The starting design is an antibody Fv, modelled against Hypoxic response protein 1 from Planctomycetia. The structures and binding outcomes described here all come from computer prediction, with no measurement behind them.

Target: MKKNESVTKIMSANPVSIGQNEPVSAARKLLDEKGIHHLPITDGDQLVGILTSNDFLRVSFGEFGNQDARSLDAILDHTYKLADLMNADPVSIGSHDTVRDAATILANHNFHSVPVVDGARLVGIVTSSDLIQYLLDQY

Starting design: VH: QVQLQQSGPGLVKPSQTLSLTCAISGDSVSSNFIFWNWIRQSPSRGLEWLGRILKYETFTNDYALSVKSRITINPDTSKNQFSLQLNSVTPEDTAVYYCARLVITPDGRILIWGQGTLVTVSS VL: DIQMTQSPSSLSASVGDRVTITCRASQTINDFLAWYQQKPGKAPKLLIYAASRLQSGVPSRFSGSGSGTDFTLTISSLQPEDFATYYCQQYYSGRTFGQGTKVEIK

In silico complex, binder last:
Amino acid sequence: MKKNESVTKIMSANPVSIGQNEPVSAARKLLDEKGIHHLPITDGDQLVGILTSNDFLRVSFGEFGNQDARSLDAILDHTYKLADLMNADPVSIGSHDTVRDAATILANHNFHSVPVVDGARLVGIVTSSDLIQYLLDQY
Amino acid sequence: QVQLQQSGPGLVKPSQTLSLTCAISGDSVSSNFIFWNWIRQSPSRGLEWLGRILKYETFTNDYALSVKSRITINPDTSKNQFSLQLNSVTPEDTAVYYCARLVITPDGRILIWGQGTLVTVSS
Amino acid sequence: DIQMTQSPSSLSASVGDRVTITCRASQTINDFLAWYQQKPGKAPKLLIYAASRLQSGVPSRFSGSGSGTDFTLTISSLQPEDFATYYCQQYYSGRTFGQGTKVEIK
Repeated sequence: MKKNESVTKIMSANPVSIGQNEPVSAARKLLDEKGIHHLPITDGDQLVGILTSNDFLRVSFGEFGNQDARSLDAILDHTYKLADLMNADPVSIGSHDTVRDAATILANHNFHSVPVVDGARLVGIVTSSDLIQYLLDQY
Repeated sequence: QVQLQQSGPGLVKPSQTLSLTCAISGDSVSSNFIFWNWIRQSPSRGLEWLGRILKYETFTNDYALSVKSRITINPDTSKNQFSLQLNSVTPEDTAVYYCARLVITPDGRILIWGQGTLVTVSS
Repeated sequence: DIQMTQSPSSLSASVGDRVTITCRASQTINDFLAWYQQKPGKAPKLLIYAASRLQSGVPSRFSGSGSGTDFTLTISSLQPEDFATYYCQQYYSGRTFGQGTKVEIK
């Protein structure tokens, strides 16, 4: 492995994200339909939070259990904004940070991706699969 | 400003149907995303949630397993009320019955209770 | 049904005491646990939801902790208005209450 290789060499540019003013149900659909576990939330091009499938599990059970999908989506959109559910201070890495920096974050945390920012602007995402593919390419 | 006023008989004979009504002021039973609940409390069983209804397009219900075979909760939109019917009662159904309005918010819950109705099941 | 077991069933305490009440679920309920306070002749009042989140308007001397099966309500410094019966309630699957803990003046 190259010691100082930029994270931008392995990241997914133009990641799936959602604007902070979009409905909560739109975020739920993106998580489900794209098969992703972490969804960056943006204000324009700026990263303002991250939302996970687990955040939806917490609000979908309990009070709103036993609702069909359409009713649940309507309830969620009435009850919450994305800011109510998201982590507003997500762990991220800079566009000038290294593959090692991304690997260190993912190794030390229980999540499968980390957003890549240039200042506050969302420019990419690095997944555990990206790191595994990078390792494979070194053989 | 939302208030719940309960009504119904305080004495019911075994095997009959317990019927209670909860009248709503300051809100509509047809308002979307409001949970309209019935809860009871007795010395022998403590607090028991019986069930609730929710309106979105149509009313849906969710009933406690312990009473699911005997319970019905209905809205009455013309009178702005919702009701509890509990069939085939026994003395074990003797309790203070409460209706309650629940709204879930990002910062907590808005929970409003009726005044309570003691119902005695006795021959 | 998920059974909720509270302990103790009653306790005696003085104003200013730290009071701890426990609640155990018969299976995991994650953090879907509420605490209620009830005074004689009145409907229950919500104190805590989601195991540890304080309901708006509830004094900060009340706190909740736990996840999974074991939960605790703590009153850091008991006040005269806190003499009441306290109930836990799970809302993970159905809604079931503990049998209550009566907090009495010593």

Binder residues are marked VH or VL and numbered sequentially along each chain, not by an antibody numbering scheme. Unmarked residues belong to the target.

The Fv straddles a loop and the helices beside it. VH F33, VH L54 and VH Y56 lie along the helical stretch from S71 to H78, while VH E57 pairs with R70. In the loop, E63 forms salt bridges with VH R52, VH R109 and VL R95, and F64 meets VH F35 and VH I104. VL F32 covers R58 and F61. This design is the current lead until a mutant outscores it.

## Mutant 1

Q: VH I104, in CDR-H3, packs against E63 and F64, while VH I110 has no lasting target contact. What does VH I104Y/I110T do?

A: Predicted binding is reduced. The tyrosine meets F61 and hydrogen-bonds to E63 and the G62 backbone, but the Fv shifts and VH L54 leaves I75. Either mutation could be responsible.

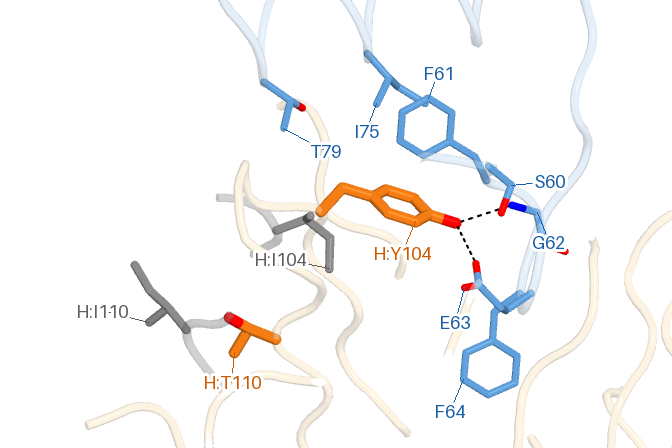
VH I104Y/I110T near target S60 to F64, with old side chains gray, new ones orange and target residues blue. In every panel, a dashed line is a polar contact in that particular model; the discussion ignores those that don't recur across predictions.

## Mutant 2

Q: What if VH I104Y is made alone, replacing the isoleucine against E63 and F64?

A: This too is expected to be a weaker binder. The tyrosine keeps both partners and bonds to the E63 backbone, but VH R52 loses its bond there and VH P106 leaves Y80. The larger ring may crowd its present surroundings.

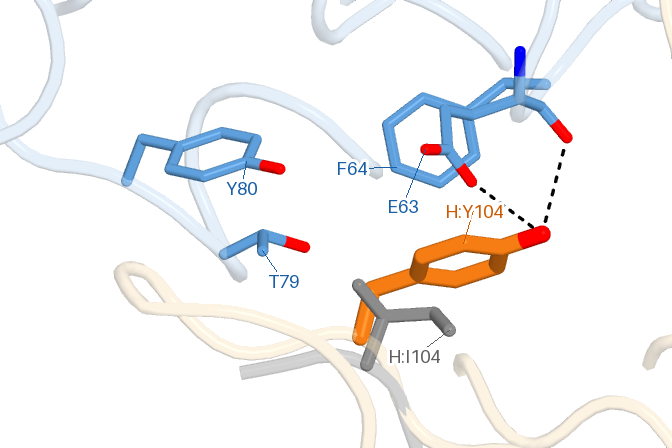
VH I104Y with target E63, F64, T79 and Y80.

## Mutant 3

Q: VH E57 pairs with R70, and VL R95 holds E63 and the G62 backbone. How does VH E57G/VL R95Y fare?

A: It is far inferior by the score, and the model cannot place it reliably. Neither replacement is charged, so lost salt bridges are a likely cause, though their shares are unknown.

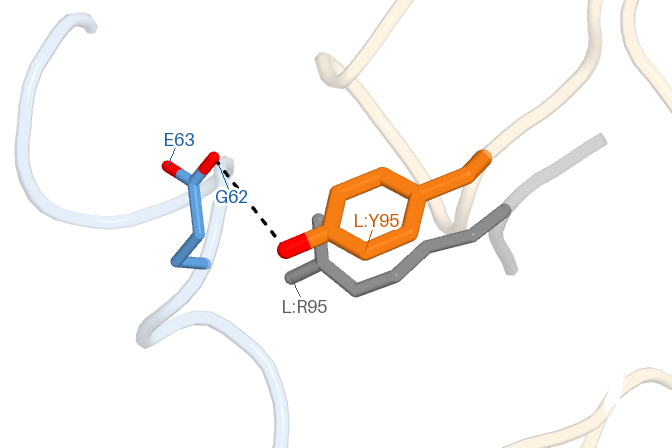
VL R95Y with target G62 and E63.

## Mutant 4

Q: VL F32 rests on R58 and F61, and VL Y91 on G62 and E63. What follows from VL F32W/Y91D?

A: The predicted effect is negative. The tryptophan spreads onto L57 and G62, but the aspartate sits near the similarly charged E63, and VL R95 loses its bond to G62. Repulsion may outweigh the added packing.

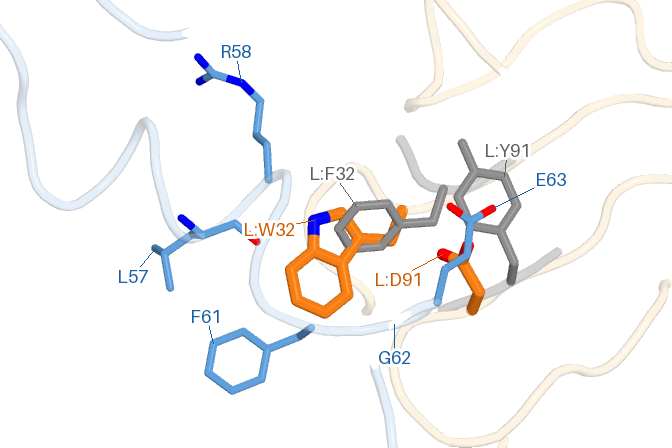
VL F32W/Y91D with target L57, R58, F61, G62 and E63.

## Mutant 5

Q: VH F33, in CDR-H1, lies against A74, I75 and H78, while VL Y92 only grazes G62. What comes of VH F33E/VL Y92D?

A: Predicted binding is sharply reduced, and no dependable binding mode emerges. A carboxylate probably suits the largely nonpolar helix patch poorly, although the aspartate may also contribute.

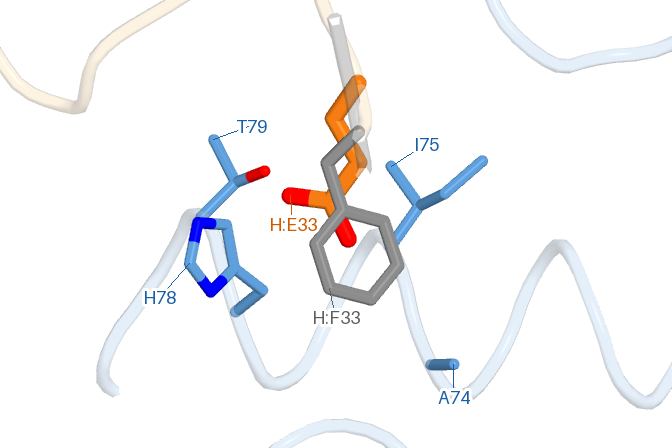
VH F33E with target A74, I75, H78 and T79.

## Mutant 6

Q: VH F33L/VL F32L replaces the rings on the A74, I75 and H78 patch and on R58 and F61. What happens?

A: The mutant is predicted to bind much worse, and its placement is uncertain. Leucine is still hydrophobic, which suggests that size or shape matters at one or both sites.

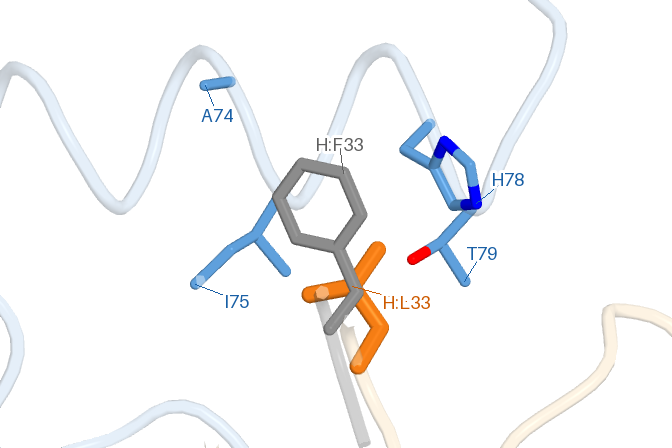
VH F33L with target A74, I75, H78 and T79.

## Mutant 7

Q: VH V29 makes no regular target contact, and VL F32 touches R58 and F61. What is the effect of VH V29I/VL F32I?

A: Predicted binding is improved, making this the current lead. VL I32 keeps R58 but releases F61, and VH I29 stays off the target. The contacts do not explain the gain, and neither mutation can be credited alone.

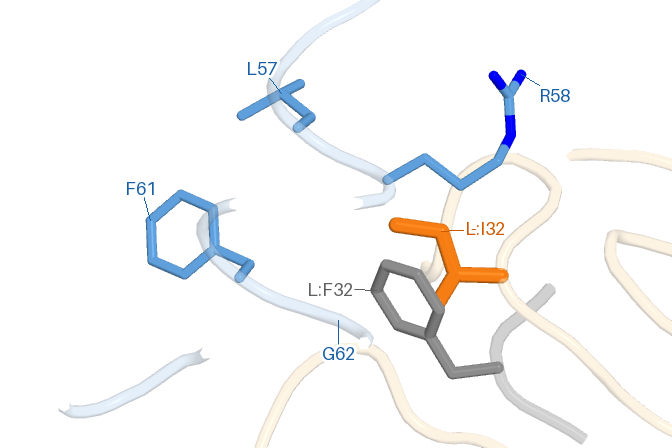
VL F32I with target L57, R58, F61 and G62.

## Mutant 8

Q: VH I104V shortens the side chain against E63 and F64. How does it compare?

A: Predicted binding is essentially unchanged, so the current lead stays. Valine reaches the same residues, suggesting that isoleucine's extra carbon adds little.

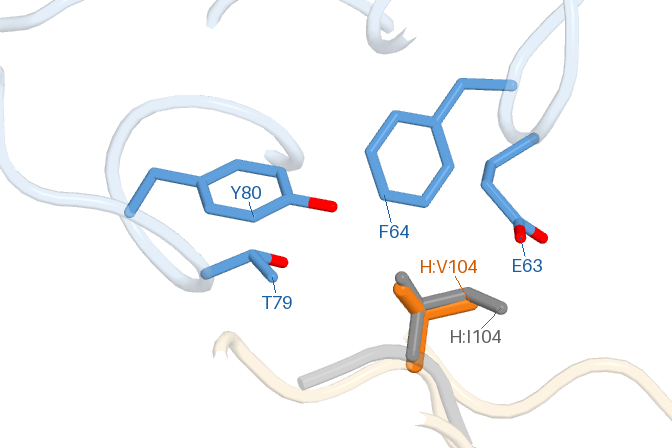
VH I104V with target E63, F64, T79 and Y80.

## Mutant 9

Q: VH F35 packs against F64, and VH T60 brushes Q67. What does VH F35D/T60S bring?

A: A much weaker binder is expected. The serine hydrogen-bonds to Q67, but the aspartate gives up F64 and lies near E63. Trading nonpolar packing for charge repulsion is the likely cost.

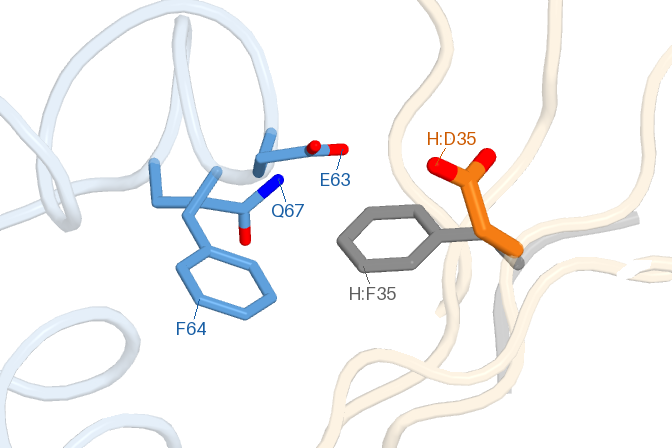
VH F35D with target E63, F64 and Q67.

## Mutant 10

Q: The current lead carries VH V29I/VL F32I, with VH I104 still against E63 and F64. What does VH I104Y do here?

A: It is superior by the score and becomes the current lead. The Fv shifts, and the tyrosine packs against S60, F61 and F64 and bonds to the S60 backbone. VH F35 moves from F64 to E63 and I75.

The same mutation scored worse in mutant 2, so its background matters. Perhaps the smaller VL I32 leaves room around F61.

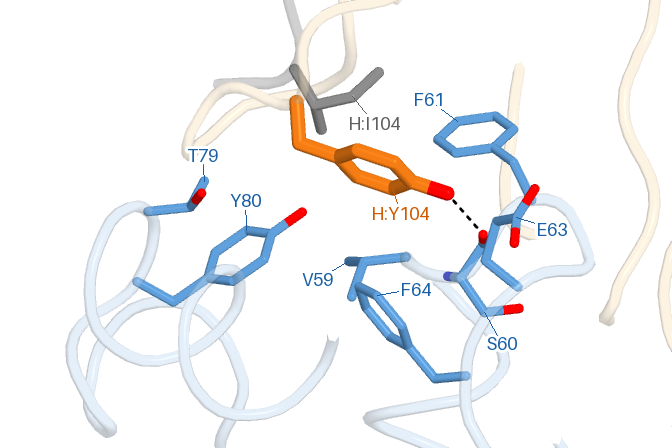
VH I104Y with target V59, S60, F61, E63 and F64.

## Mutant 11

Q: VL R53, in CDR-L2, sits near R58, another positive charge. What is the result of VL R53Q?

A: Predicted binding is greatly reduced. The glutamine makes no lasting contact, and VH Y104 loses F64 and its bond to S60. Removing an apparent repulsion seems to unsettle the wider interface, for reasons the contacts leave unclear.

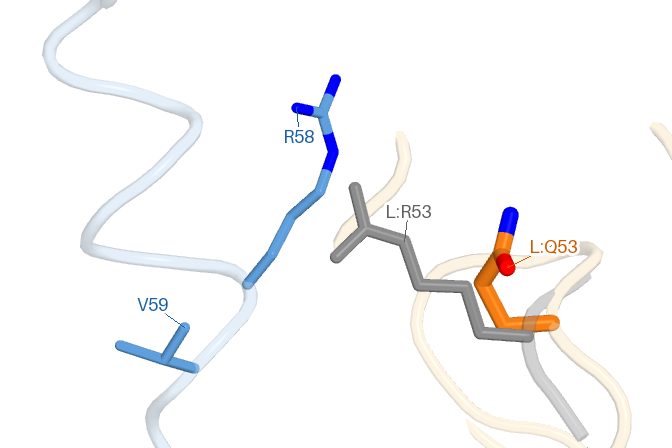
VL R53Q with target R58 and V59.

## Mutant 12

Q: VH F35 now meets E63, L72 and I75, and VL Y92 rests on L57. How does VH F35N/VL Y92M perform?

A: It is predicted to bind worse. The asparagine only skims Q67 and I75, the methionine hardly reaches L57, and VH R52 loses a salt bridge to E63. Both rings probably supplied useful packing.

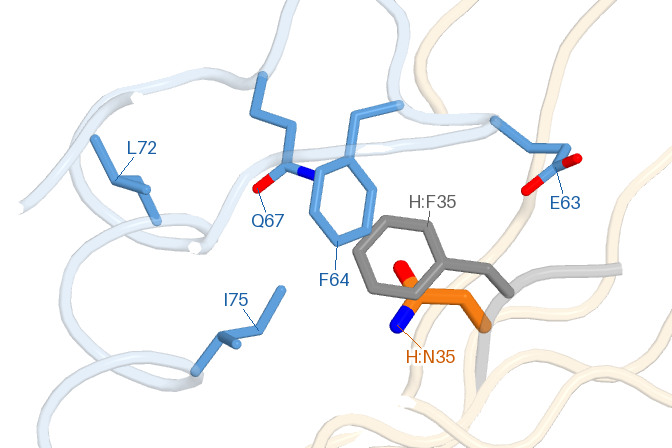
VH F35N with target E63, F64, Q67, L72 and I75.

## Mutant 13

Q: VH F33 covers A74, I75 and H78, and VH L54 also touches I75. What about VH F33W/L54M?

A: The predicted effect is strongly negative. Both replacements keep those partners, and the tryptophan adds a hydrogen bond to H78. However, VH Y56 leaves S71 and VH R52 loses a salt bridge to E63, so extra bulk may displace neighbouring residues.

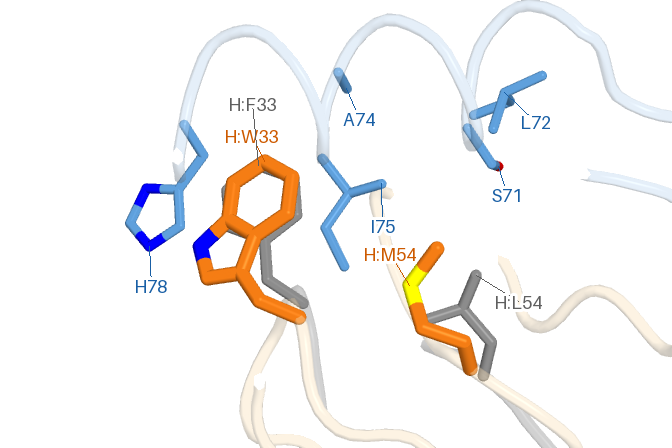
VH F33W/L54M with target S71, L72, A74, I75 and H78.

## Mutant 14

Q: VH K55 has no persistent target contact, and VH R109 now lies against F61. Where does VH K55Y/R109S land?

A: It is expected to be a stronger binder and becomes the current lead. VH S109 still touches F61, while VH Y55 stays off the target. VH Y56 gains packing and a backbone hydrogen bond with R70, and VH Y104 adds E63. The benefit may be indirect, and could come from either mutation.

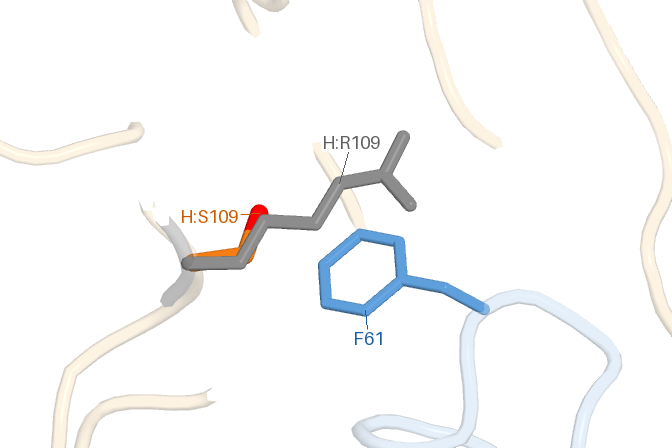
VH R109S with target F61.

## Mutant 15

Q: With VH F33 on A74, I75 and H78 and VL Y92 on L57, what does VH F33V/VL Y92S change?

A: Predicted binding is heavily reduced. The valine misses A74, the serine scarcely meets L57, and VH E57 loses its salt bridge to R70. The smaller side chains probably leave these surfaces poorly covered.

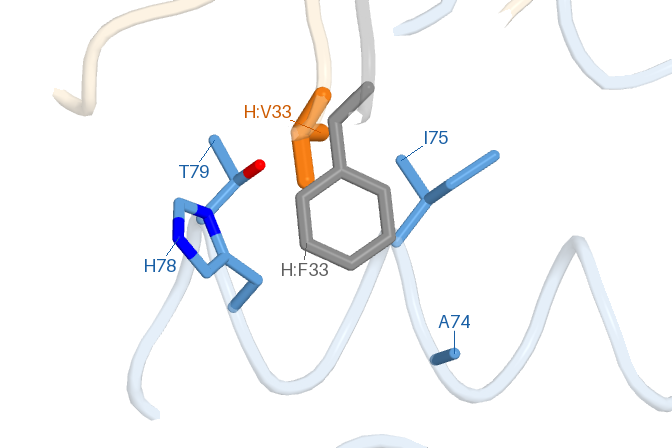
VH F33V with target A74, I75, H78 and T79.

## Mutant 16

Q: VL A50, in CDR-L2, sits against R58. What happens with VL A50L?

A: The mutant is far inferior by the score. Leucine still touches R58, but VH L54 leaves I75 and VH Y56 loses its bond to R70. Bulk here may lever the Fv out of position.

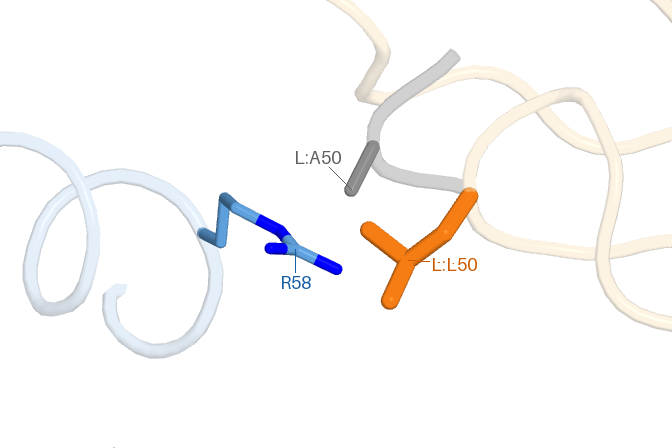
VL A50L with target R58.

## What the target wants

The best design is mutant 14, which carries VH V29I/K55Y/I104Y/R109S and VL F32I. It is predicted to bind far better than the start, and its interface is modelled with confidence.

Final design: VH: QVQLQQSGPGLVKPSQTLSLTCAISGDSISSNFIFWNWIRQSPSRGLEWLGRILYYETFTNDYALSVKSRITINPDTSKNQFSLQLNSVTPEDTAVYYCARLVYTPDGSILIWGQGTLVTVSS VL: DIQMTQSPSSLSASVGDRVTITCRASQTINDILAWYQQKPGKAPKLLIYAASRLQSGVPSRFSGSGSGTDFTLTISSLQPEDFATYYCQQYYSGRTFGQGTKVEIK

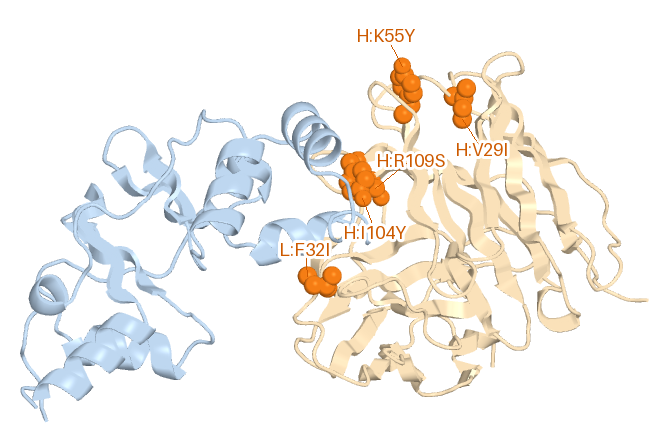
The final complex, with the target pale blue, the binder pale orange and side chains that differ from the start as orange spheres.

On the A74, I75 and H78 patch, the predictions favor phenylalanine at VH 33, flanked by VH F35, VH L54 and VH Y56. Every mutant replacing either phenylalanine scored worse, though each carried a second mutation.

Around the loop, they favor tyrosine at VH 104 against S60, F61 and F64, but only in the background containing VH I29 and VL I32. The best design also keeps opposite charges paired: VH R52 and VL R95 with E63, VH E57 with R70, and VL D31 with R58. Near L57 and R58, the favored arrangement has a small VL A50, an aliphatic VL I32 and aromatic VL Y91 and VL Y92.

The predictions argue against adding acidic residues beside E63, enlarging VL A50, or assuming that a like-charge neighbour such as VL R53 is dispensable.